# Side-chain replacements in a minibinder against a Knr4/Smi1-like protein

The target is a Knr4/Smi1-like domain-containing protein from Bacteroidota.

Target sequence: MEIKHLNKLQENPTDGYSFNSPIPESEITELEVLFNDGKIFPHALRELMYLAGNFCYVLDYGIEDTPKKMQEFVREELKDTNQNINRPFYAIDTYNGNDQFLFIYLDEGNDPPVYQAQYYVENLGIYPITNSLSSYINDLIQRVKQGRNPF

Starting binder sequence: MMTDEEAKELIKKGKRLGERGRSIEALEIVEEVAEEILSGAVKNERVQYFFLRWAYALRLRIKARGKDAELAEEVYKEVAKEFAKAGLKPRR

A model of the two together, with the target as the first chain:
Amino acid sequence: MEIKHLNKLQENPTDGYSFNSPIPESEITELEVLFNDGKIFPHALRELMYLAGNFCYVLDYGIEDTPKKMQEFVREELKDTNQNINRPFYAIDTYNGNDQFLFIYLDEGNDPPVYQAQYYVENLGIYPITNSLSSYINDLIQRVKQGRNPF
Amino acid sequence: MMTDEEAKELIKKGKRLGERGRSIEALEIVEEVAEEILSGAVKNERVQYFFLRWAYALRLRIKARGKDAELAEEVYKEVAKEFAKAGLKPRR
Repeated sequence: MEIKHLNKLQENPTDGYSFNSPIPESEITELEVLFNDGKIFPHALRELMYLAGNFCYVLDYGIEDTPKKMQEFVREELKDTNQNINRPFYAIDTYNGNDQFLFIYLDEGNDPPVYQAQYYVENLGIYPITNSLSSYINDLIQRVKQGRNPF
Repeated sequence: MMTDEEAKELIKKGKRLGERGRSIEALEIVEEVAEEILSGAVKNERVQYFFLRWAYALRLRIKARGKDAELAEEVYKEVAKEFAKAGLKPRR
């Protein structure tokens, strides 16, 4: 897979952090079937999955062991709070028991903006936090390089 | 003895209870799961890490509401103290 957006995520962290763990391309294709109606994910998201789909040292995938189960966890929480996102989306960070998660829409280009959703705010209070997935991840990587916790 | 999978389901239940304002029931789950982690029955690191962050978030939620705030603080402080003594740390 060509890395166009997440070049900095190819580098493993320095001392004290666990390394990124990928998922196979066949699993990325499965996720595309399940969550994007068989359409190809934004290229930056495919890069994220290819480099760090099982574990990413700057993102919080939450309690579930697989990307599929992480997506189901967020969707179950939406259902339980009588909320809905009517567009194809992919959650990238679960915020571990907070009232929030971060996500991208799957129809906003190859390096799409990152949004925040809040389960208990009317219409989720959806708000863009960065202009692109790559800039968000690069900012978190820089935070780690400065000796700060990315979470 | 609680399994990792049983702990996962109980944490999810506690999270929903806390979100719905059933603070006492959620705090009881915090105490139960903490005991099972500290005893060594619940070993999965993703479960332990999620639990710690959830317990912290639940404390803040209950404190913001005011009711049961002192109990939430006491429960969290004890869990945090015992986890620190046991060397159970957030995943890095």

All structures and binding outcomes here are computed predictions, not measurements.

## Mutant 1: R46V

Problem: The parent sequence, meaning the best binder so far, is at this point the starting design. Would a mutant with R46V in helix 3 outcompete it for the target?

Solution: No, it is predicted to lose. The binder's Arg46 hydrogen-bonds to the backbone of target Asn54 and Glu64 and rests against Asp65. With valine, no reliable binding arrangement emerges, probably because this short, nonpolar side chain can neither reach those loops nor donate hydrogen bonds. Arg46 stays.

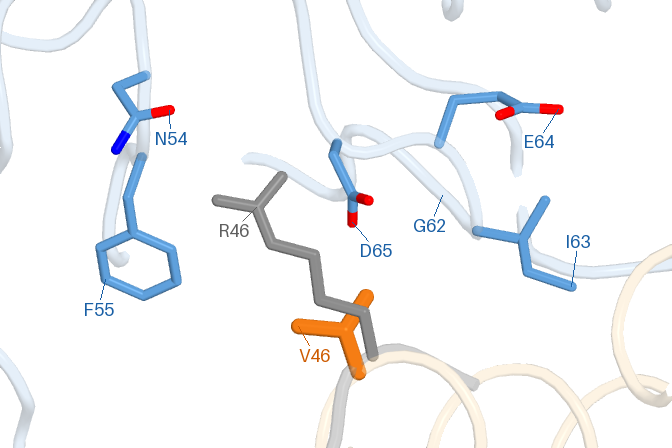
R46V laid onto the parent's pose, with the old side chain gray, the new one orange, and target residues including Asn54, Glu64 and Asp65 blue. In every panel, a dashed line is a polar contact in that particular model; the description keeps to bonds found in a majority of the models.

## Mutant 2: R53D

Problem: Would R53D, in helix 3, make a stronger or a weaker candidate for binding?

Solution: Far stronger, the prediction suggests. The binder's Arg53 forms a salt bridge with target Asp60 and lies against Asn96 and Phe151. Asp53 puts a like charge near Asp60, but keeps touching Asn96 and hydrogen-bonds to the target backbone at Asn96 and Gly97.

Other partnerships change too. Binder Arg91 takes over the bridge to Asp60, while binder Lys15 trades its bridge with target Glu77 for one with Asp99 and bonds to the Gly97 backbone. A short carboxylate suits backbone NH groups, and these gains appear to outweigh the repulsion. R53D joins the parent sequence.

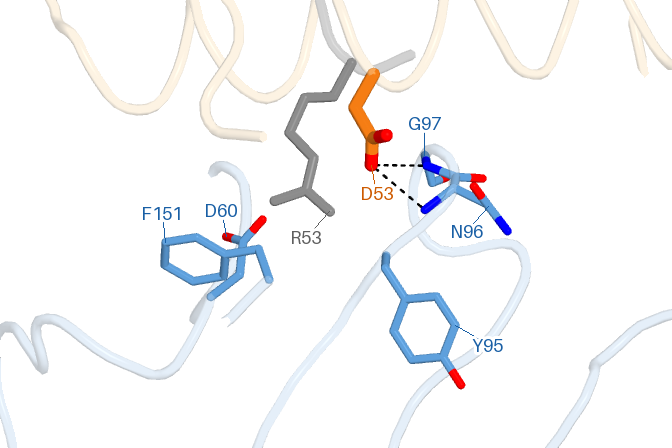
R53D beside target Asp60, Asn96, Gly97 and Phe151.

## Mutant 3: K8R and Y56R

Problem: Does pairing K8R in helix 1 with Y56R in helix 3 cost anything in binding?

Solution: No, predicted binding improves. Like the lysine before it, binder Arg8 touches target Ile63 and forms salt bridges with Glu64 and Asp65, but it adds a hydrogen bond to the Ile63 backbone. Binder Tyr56 has no lasting target contact, whereas Arg56 hydrogen-bonds to Asn96. Binder Arg46 also gains a bond to target Asn54. Either replacement could be responsible, and both are carried forward.

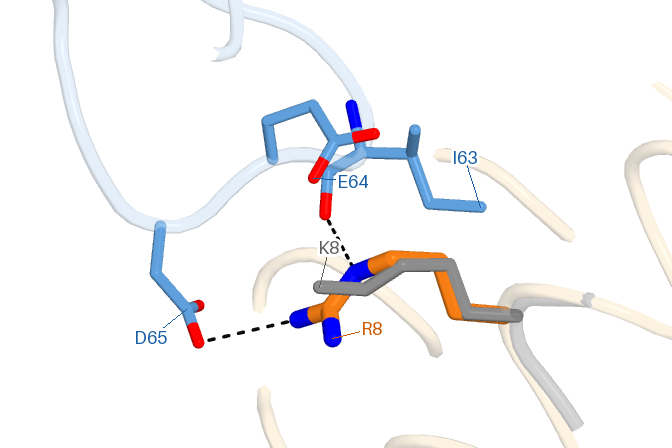
K8R beside target Ile63, Glu64 and Asp65.

## Mutant 4: R8V and K12R

Problem: Would a mutant with R8V and K12R, both in helix 1, outcompete the parent sequence?

Solution: No, it is expected to lose by a wide margin. In the parent, Arg8 grips the target loop from Ile63 to Asp65, and binder Lys12 pairs with Glu64 and leans on Phe73. The mutant has no convincing bound position. Valine cannot supply arginine's polar contacts, which makes it the likelier culprit, although K12R may contribute.

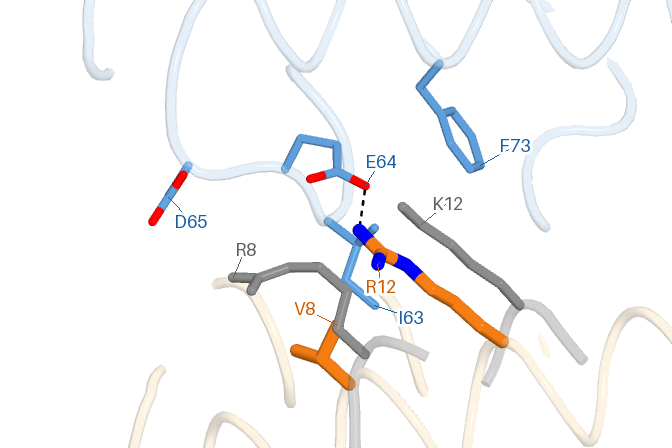
R8V and K12R with target Ile63, Glu64, Asp65 and Phe73.

## Mutant 5: D53L and L60R

Problem: Would D53L and L60R, both in helix 3, give a stronger or a weaker candidate?

Solution: Weaker, as modelled. Binder Leu53 only grazes target Asp60 and lacks aspartate's hydrogen bonds to the Asn96 and Gly97 backbone. Binder Lys15 also loses its links to Gly97 and Asp99, and binder Arg56 its bond to Asn96. Position 60 of the binder makes no consistent target contact with either side chain, so the lost bonds around position 53 are the more plausible cause, though the two replacements are not separated.

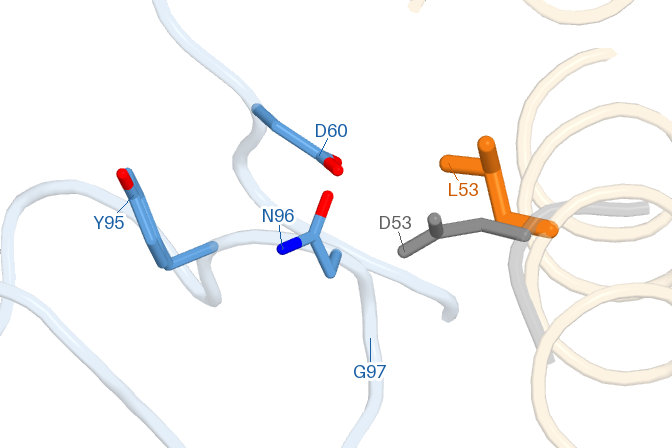
D53L near target Asp60, Tyr95, Asn96 and Gly97.

## Mutant 6: R8E

Problem: Does R8E, in helix 1, cost anything in binding?

Solution: Yes, the predicted loss is large. Binder Glu8 merely brushes target Ile63, without arginine's backbone hydrogen bond or its salt bridges to Glu64 and Asp65. The binder shifts, its Lys12 leaving target Phe73 and its Lys15 leaving Gly97 and Asp99. A negative charge facing two acidic residues probably pushes helix 1 out of place.

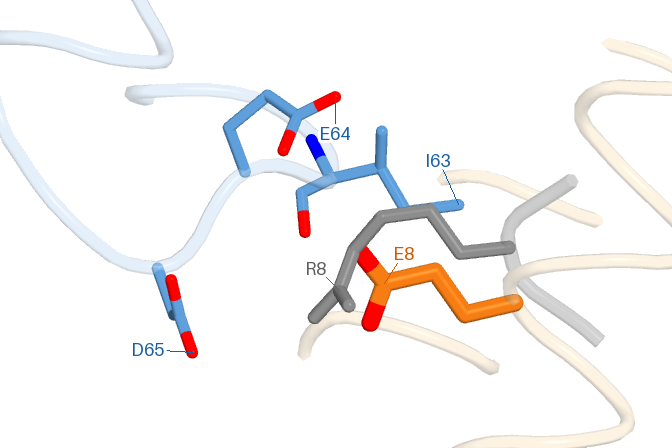
R8E with target Ile63, Glu64 and Asp65.

## Mutant 7: R8M

Problem: Would a mutant with R8M, at the same helix 1 site, outcompete the parent sequence?

Solution: No, it is predicted to fall far behind, and no dependable complex emerges. Methionine is long and could in principle cover target Ile63, but it cannot reproduce the backbone hydrogen bond or the bridges to Glu64 and Asp65. Avoiding repulsion therefore seems insufficient: this acidic loop appears to need a positive partner.

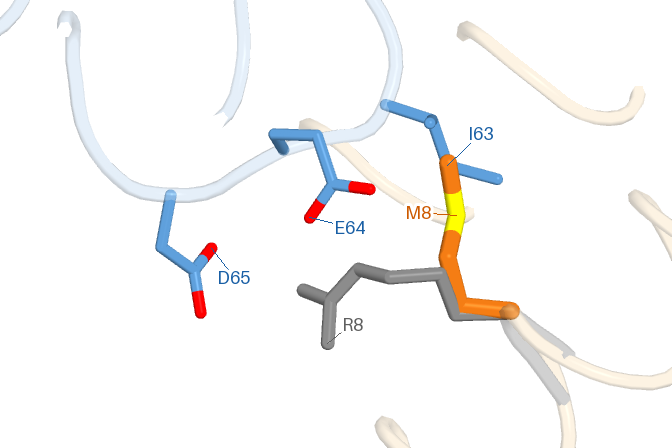
R8M laid onto the parent's pose beside target Ile63, Glu64 and Asp65.

## Mutant 8: I11M and K15A

Problem: Would I11M and K15A, both in helix 1, make the candidate stronger or weaker?

Solution: Much weaker, by prediction. The parent's Ile11 sits against target Ile63, while its Lys15 bonds to the Gly97 and Asn98 backbone and pairs with Asp99. The mutant cannot be placed on the target with any certainty. Alanine removes the charged group behind those polar links, and methionine may fit Ile63 less well, so either or both could matter.

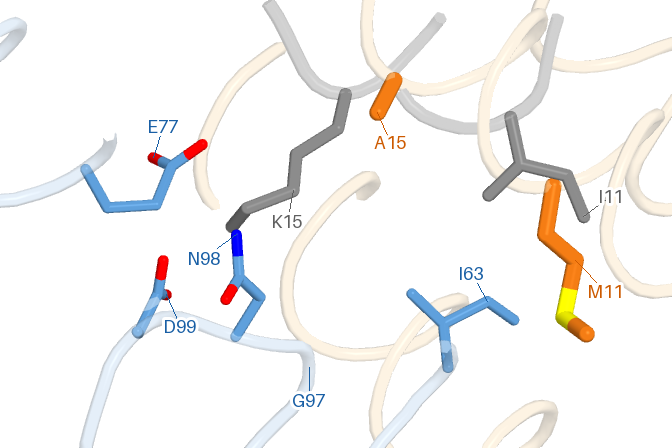
I11M and K15A with target Ile63, Glu77, Gly97, Asn98 and Asp99.

## Mutant 9: R8K and R46K

Problem: Do R8K in helix 1 and R46K in helix 3 cost anything in binding?

Solution: Yes, computed binding drops, although both charges are preserved. Binder Lys8 keeps the salt bridges to target Glu64 and Asp65 but loses the Ile63 backbone bond. Binder Lys46 still reaches the Asn54 backbone but gives up the Asn54 side chain and the contact with Asp65. Binder Glu5 also ends up near the like-charged Asp65. Arginine's broad, hydrogen-bonding head group seems to offer more than charge at one or both sites.

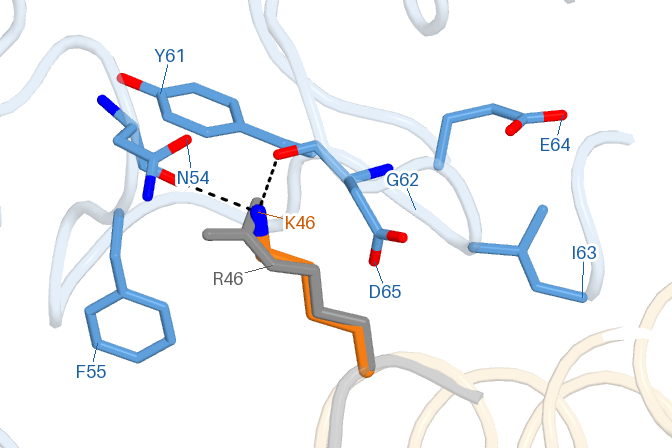
R46K among target residues including Asn54, Glu64 and Asp65.

## Mutant 10: A57M

Problem: Would a mutant with A57M in helix 3 outcompete the parent sequence?

Solution: Plausibly not; the two are predicted to be evenly matched. Both alanine and methionine touch target Asn96, and the longer side chain finds no further partner. The site seems to tolerate bulk without rewarding it, so the parent keeps Ala57.

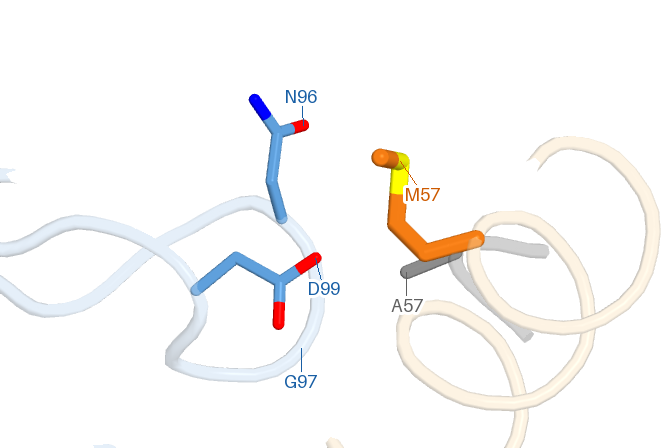
A57M beside target Asn96, Gly97 and Asp99.

## Mutant 11: E19R

Problem: Would E19R, in helix 1, give a stronger or a weaker candidate?

Solution: Stronger, according to the prediction. Binder Glu19 hydrogen-bonds to target Tyr120 but sits close to the acidic Glu77 and Asp99. Arg19 instead forms salt bridges with Glu77 and Asp80 and lies against Thr81 and Tyr120. Nearby, binder Arg16 and Arg20 gain contacts with Asp80, and binder Lys15 with Phe73.

Turning repulsion into attraction likely explains the improvement, despite the loss of a hydrogen bond from binder Arg46 to target Asn54 and a bridge from binder Arg92 to target Asp93. E19R enters the parent sequence.

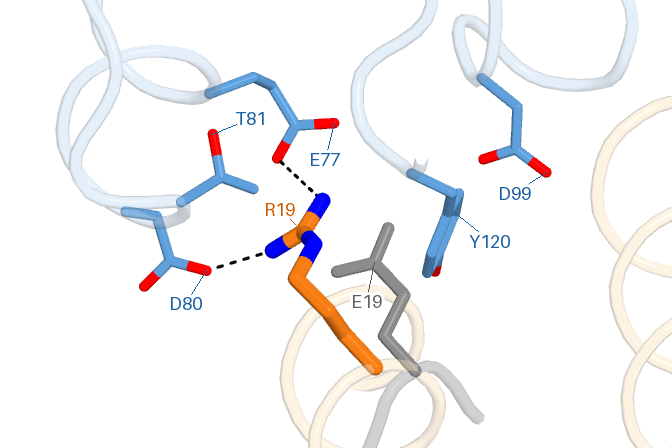
E19R with target Glu77, Asp80, Thr81, Asp99 and Tyr120.

## Mutant 12: K12I

Problem: Does K12I, in helix 1, cost anything in binding?

Solution: Yes, binding is expected to weaken. Binder Ile12 still touches target Phe73 but cannot form lysine's salt bridges to Glu64 and Glu76. Binder Arg8 and Asn44 also lose their links to target Asp65. New contacts from binder Lys15 to Asn98 and binder Arg16 to Glu77 apparently fail to compensate. Lysine probably suits the site because its hydrocarbon stem meets the ring while its tip reaches the acids.

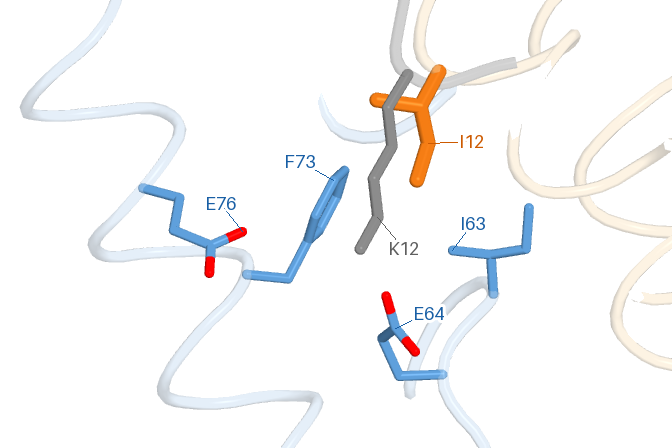
K12I beside target Ile63, Glu64, Phe73 and Glu76.

## Mutant 13: F50I

Problem: Would a mutant with F50I in helix 3 outcompete the parent sequence?

Solution: No, it is predicted to lose heavily. Binder Phe50 spreads across target Gly62, Ile63, Phe73, Gly97 and Asn98, linking two loops and a helix. With isoleucine, the model settles on no trustworthy complex. A flat ring can lie close against glycine backbone, and a shorter, branched side chain probably cannot match that fit despite being hydrophobic.

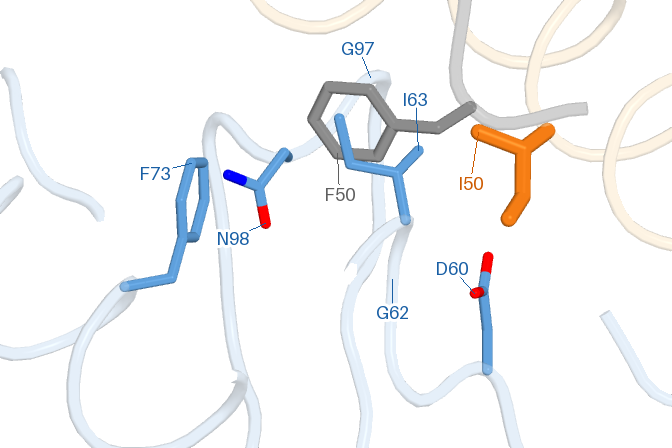
F50I among target Gly62, Ile63, Phe73, Gly97 and Asn98.

## Mutant 14: R56H

Problem: Would R56H, in helix 3, make a stronger or a weaker candidate?

Solution: Neither; predicted binding is about equal. Binder His56 drops arginine's hydrogen bond to target Asn96 and makes no persistent contact in its place. That bond thus looks dispensable, which hints, without proving it, that K8R matters more than Y56R in mutant 3. The parent retains Arg56.

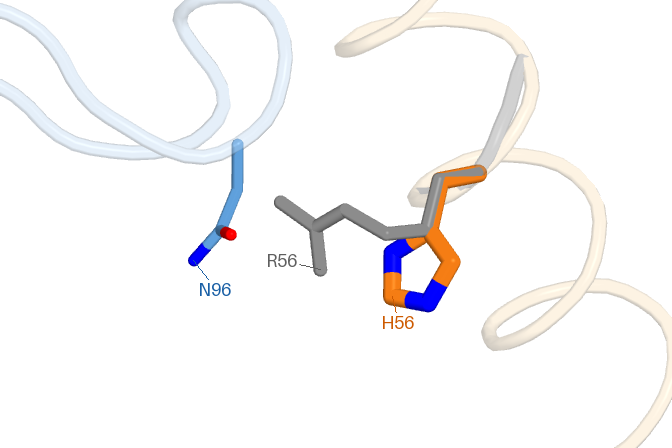
R56H near target Asn96.

## Mutant 15: I11R and D53P

Problem: Do I11R in helix 1 and D53P in helix 3 cost anything in binding?

Solution: Yes, a great deal of predicted binding is lost, and the bound position becomes uncertain. I11R puts a long, charged side chain where the binder meets the nonpolar Ile63 of the target. D53P removes the carboxylate that bonds to the target's Asn96 and Gly97 backbone, and proline may also distort the helix. Their separate effects are unknown.

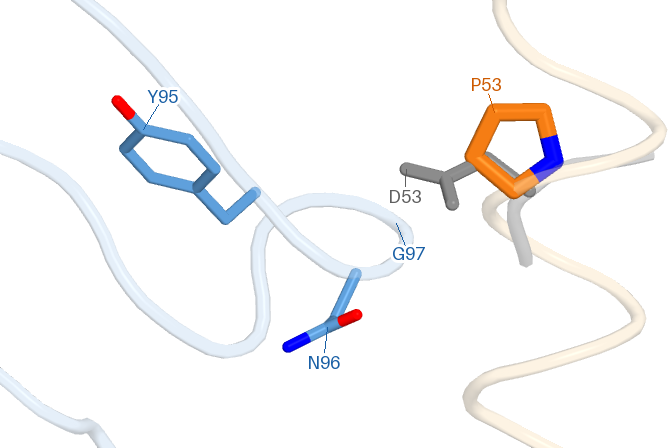
D53P laid onto the parent's pose beside target Tyr95, Asn96 and Gly97.

## Mutant 16: F50D

Problem: Would a mutant with F50D in helix 3 outcompete the parent sequence?

Solution: No, it is expected to lose. Of the target patch under the ring, binder Asp50 touches only Ile63, and binder Lys15 loses contacts with Phe73, Glu77 and Gly97. Lost coverage is again a plausible cause. The setback is smaller than with isoleucine, however, a difference the contacts do not explain.

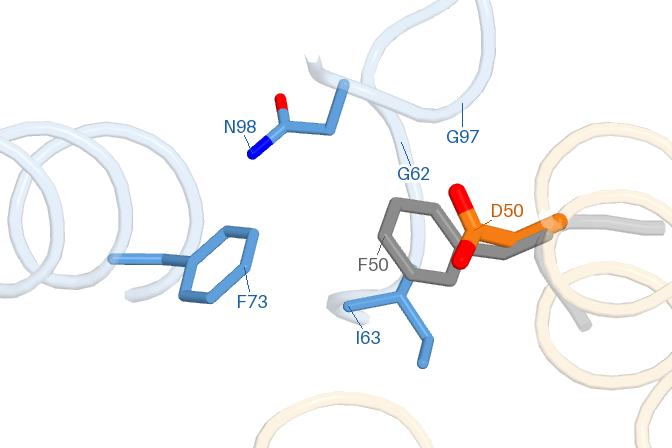
F50D with target Gly62, Ile63, Phe73, Gly97 and Asn98.

## Mutant 17: W54K

Problem: Would W54K, in helix 3, give a stronger or a weaker candidate?

Solution: Far weaker in the prediction, with no well-defined complex. Binder Trp54 makes only glancing contact with target Gly97, too little to account for the result. The large ring may support the binder's own fold or position its neighbours, a role that a flexible, charged lysine would fill poorly.

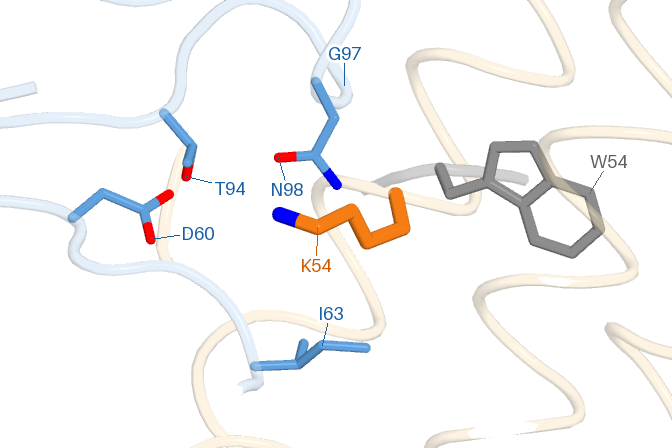
W54K near target Asp60, Ile63, Thr94, Gly97 and Asn98.

## The best design in the series

Mutant 11 ranks highest, carrying K8R, E19R, R53D and Y56R. It is predicted to bind far better than the starting design, and its interface is modelled with confidence.

Final binder sequence: MMTDEEARELIKKGKRLGRRGRSIEALEIVEEVAEEILSGAVKNERVQYFFLDWARALRLRIKARGKDAELAEEVYKEVAKEFAKAGLKPRR

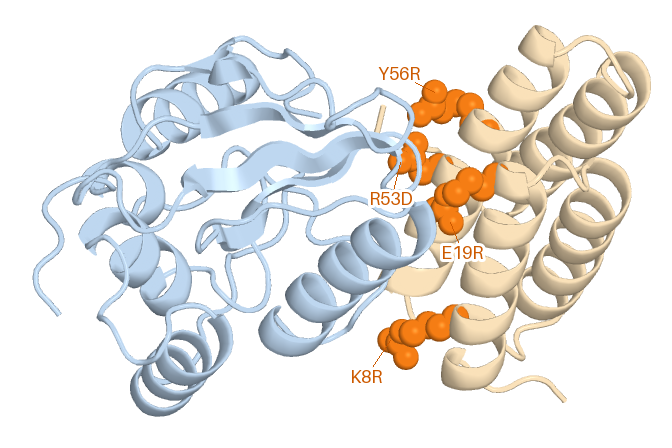
The whole final complex, with the target pale blue, the binder pale orange and the side chains that differ from the start as orange spheres.

## What this target wants from a binder

The predictions favor positive side chains along binder helix 1, facing the target's acids. Arg8 serves Glu64 and Asp65, Lys12 serves Glu64 and Glu76, Lys15 serves Glu77 and Asp99, and Arg19 serves Glu77 and Asp80. Among them, binder Ile11 offers a nonpolar contact to target Ile63, although positions 11 and 15 are varied only in paired replacements.

On binder helix 3, they favor shape and backbone hydrogen bonding: arginine at 46 for the target's Asn54 and Glu64, phenylalanine at 50 for the patch around Ile63 and Phe73, and aspartate at 53 for Asn96 and Gly97. Binder Trp54 is worth keeping despite its minimal contact, while positions 56 and 57 accept the histidine and methionine tried there.

The predictions argue against neutral or acidic residues at binder position 8, an acid at 19, branched nonpolar residues at 12 or 46, and removal of the rings at 50 or 54. They also caution against adding positive charge everywhere: at position 53, a short acid that reaches the target backbone fares far better than an arginine with a salt bridge.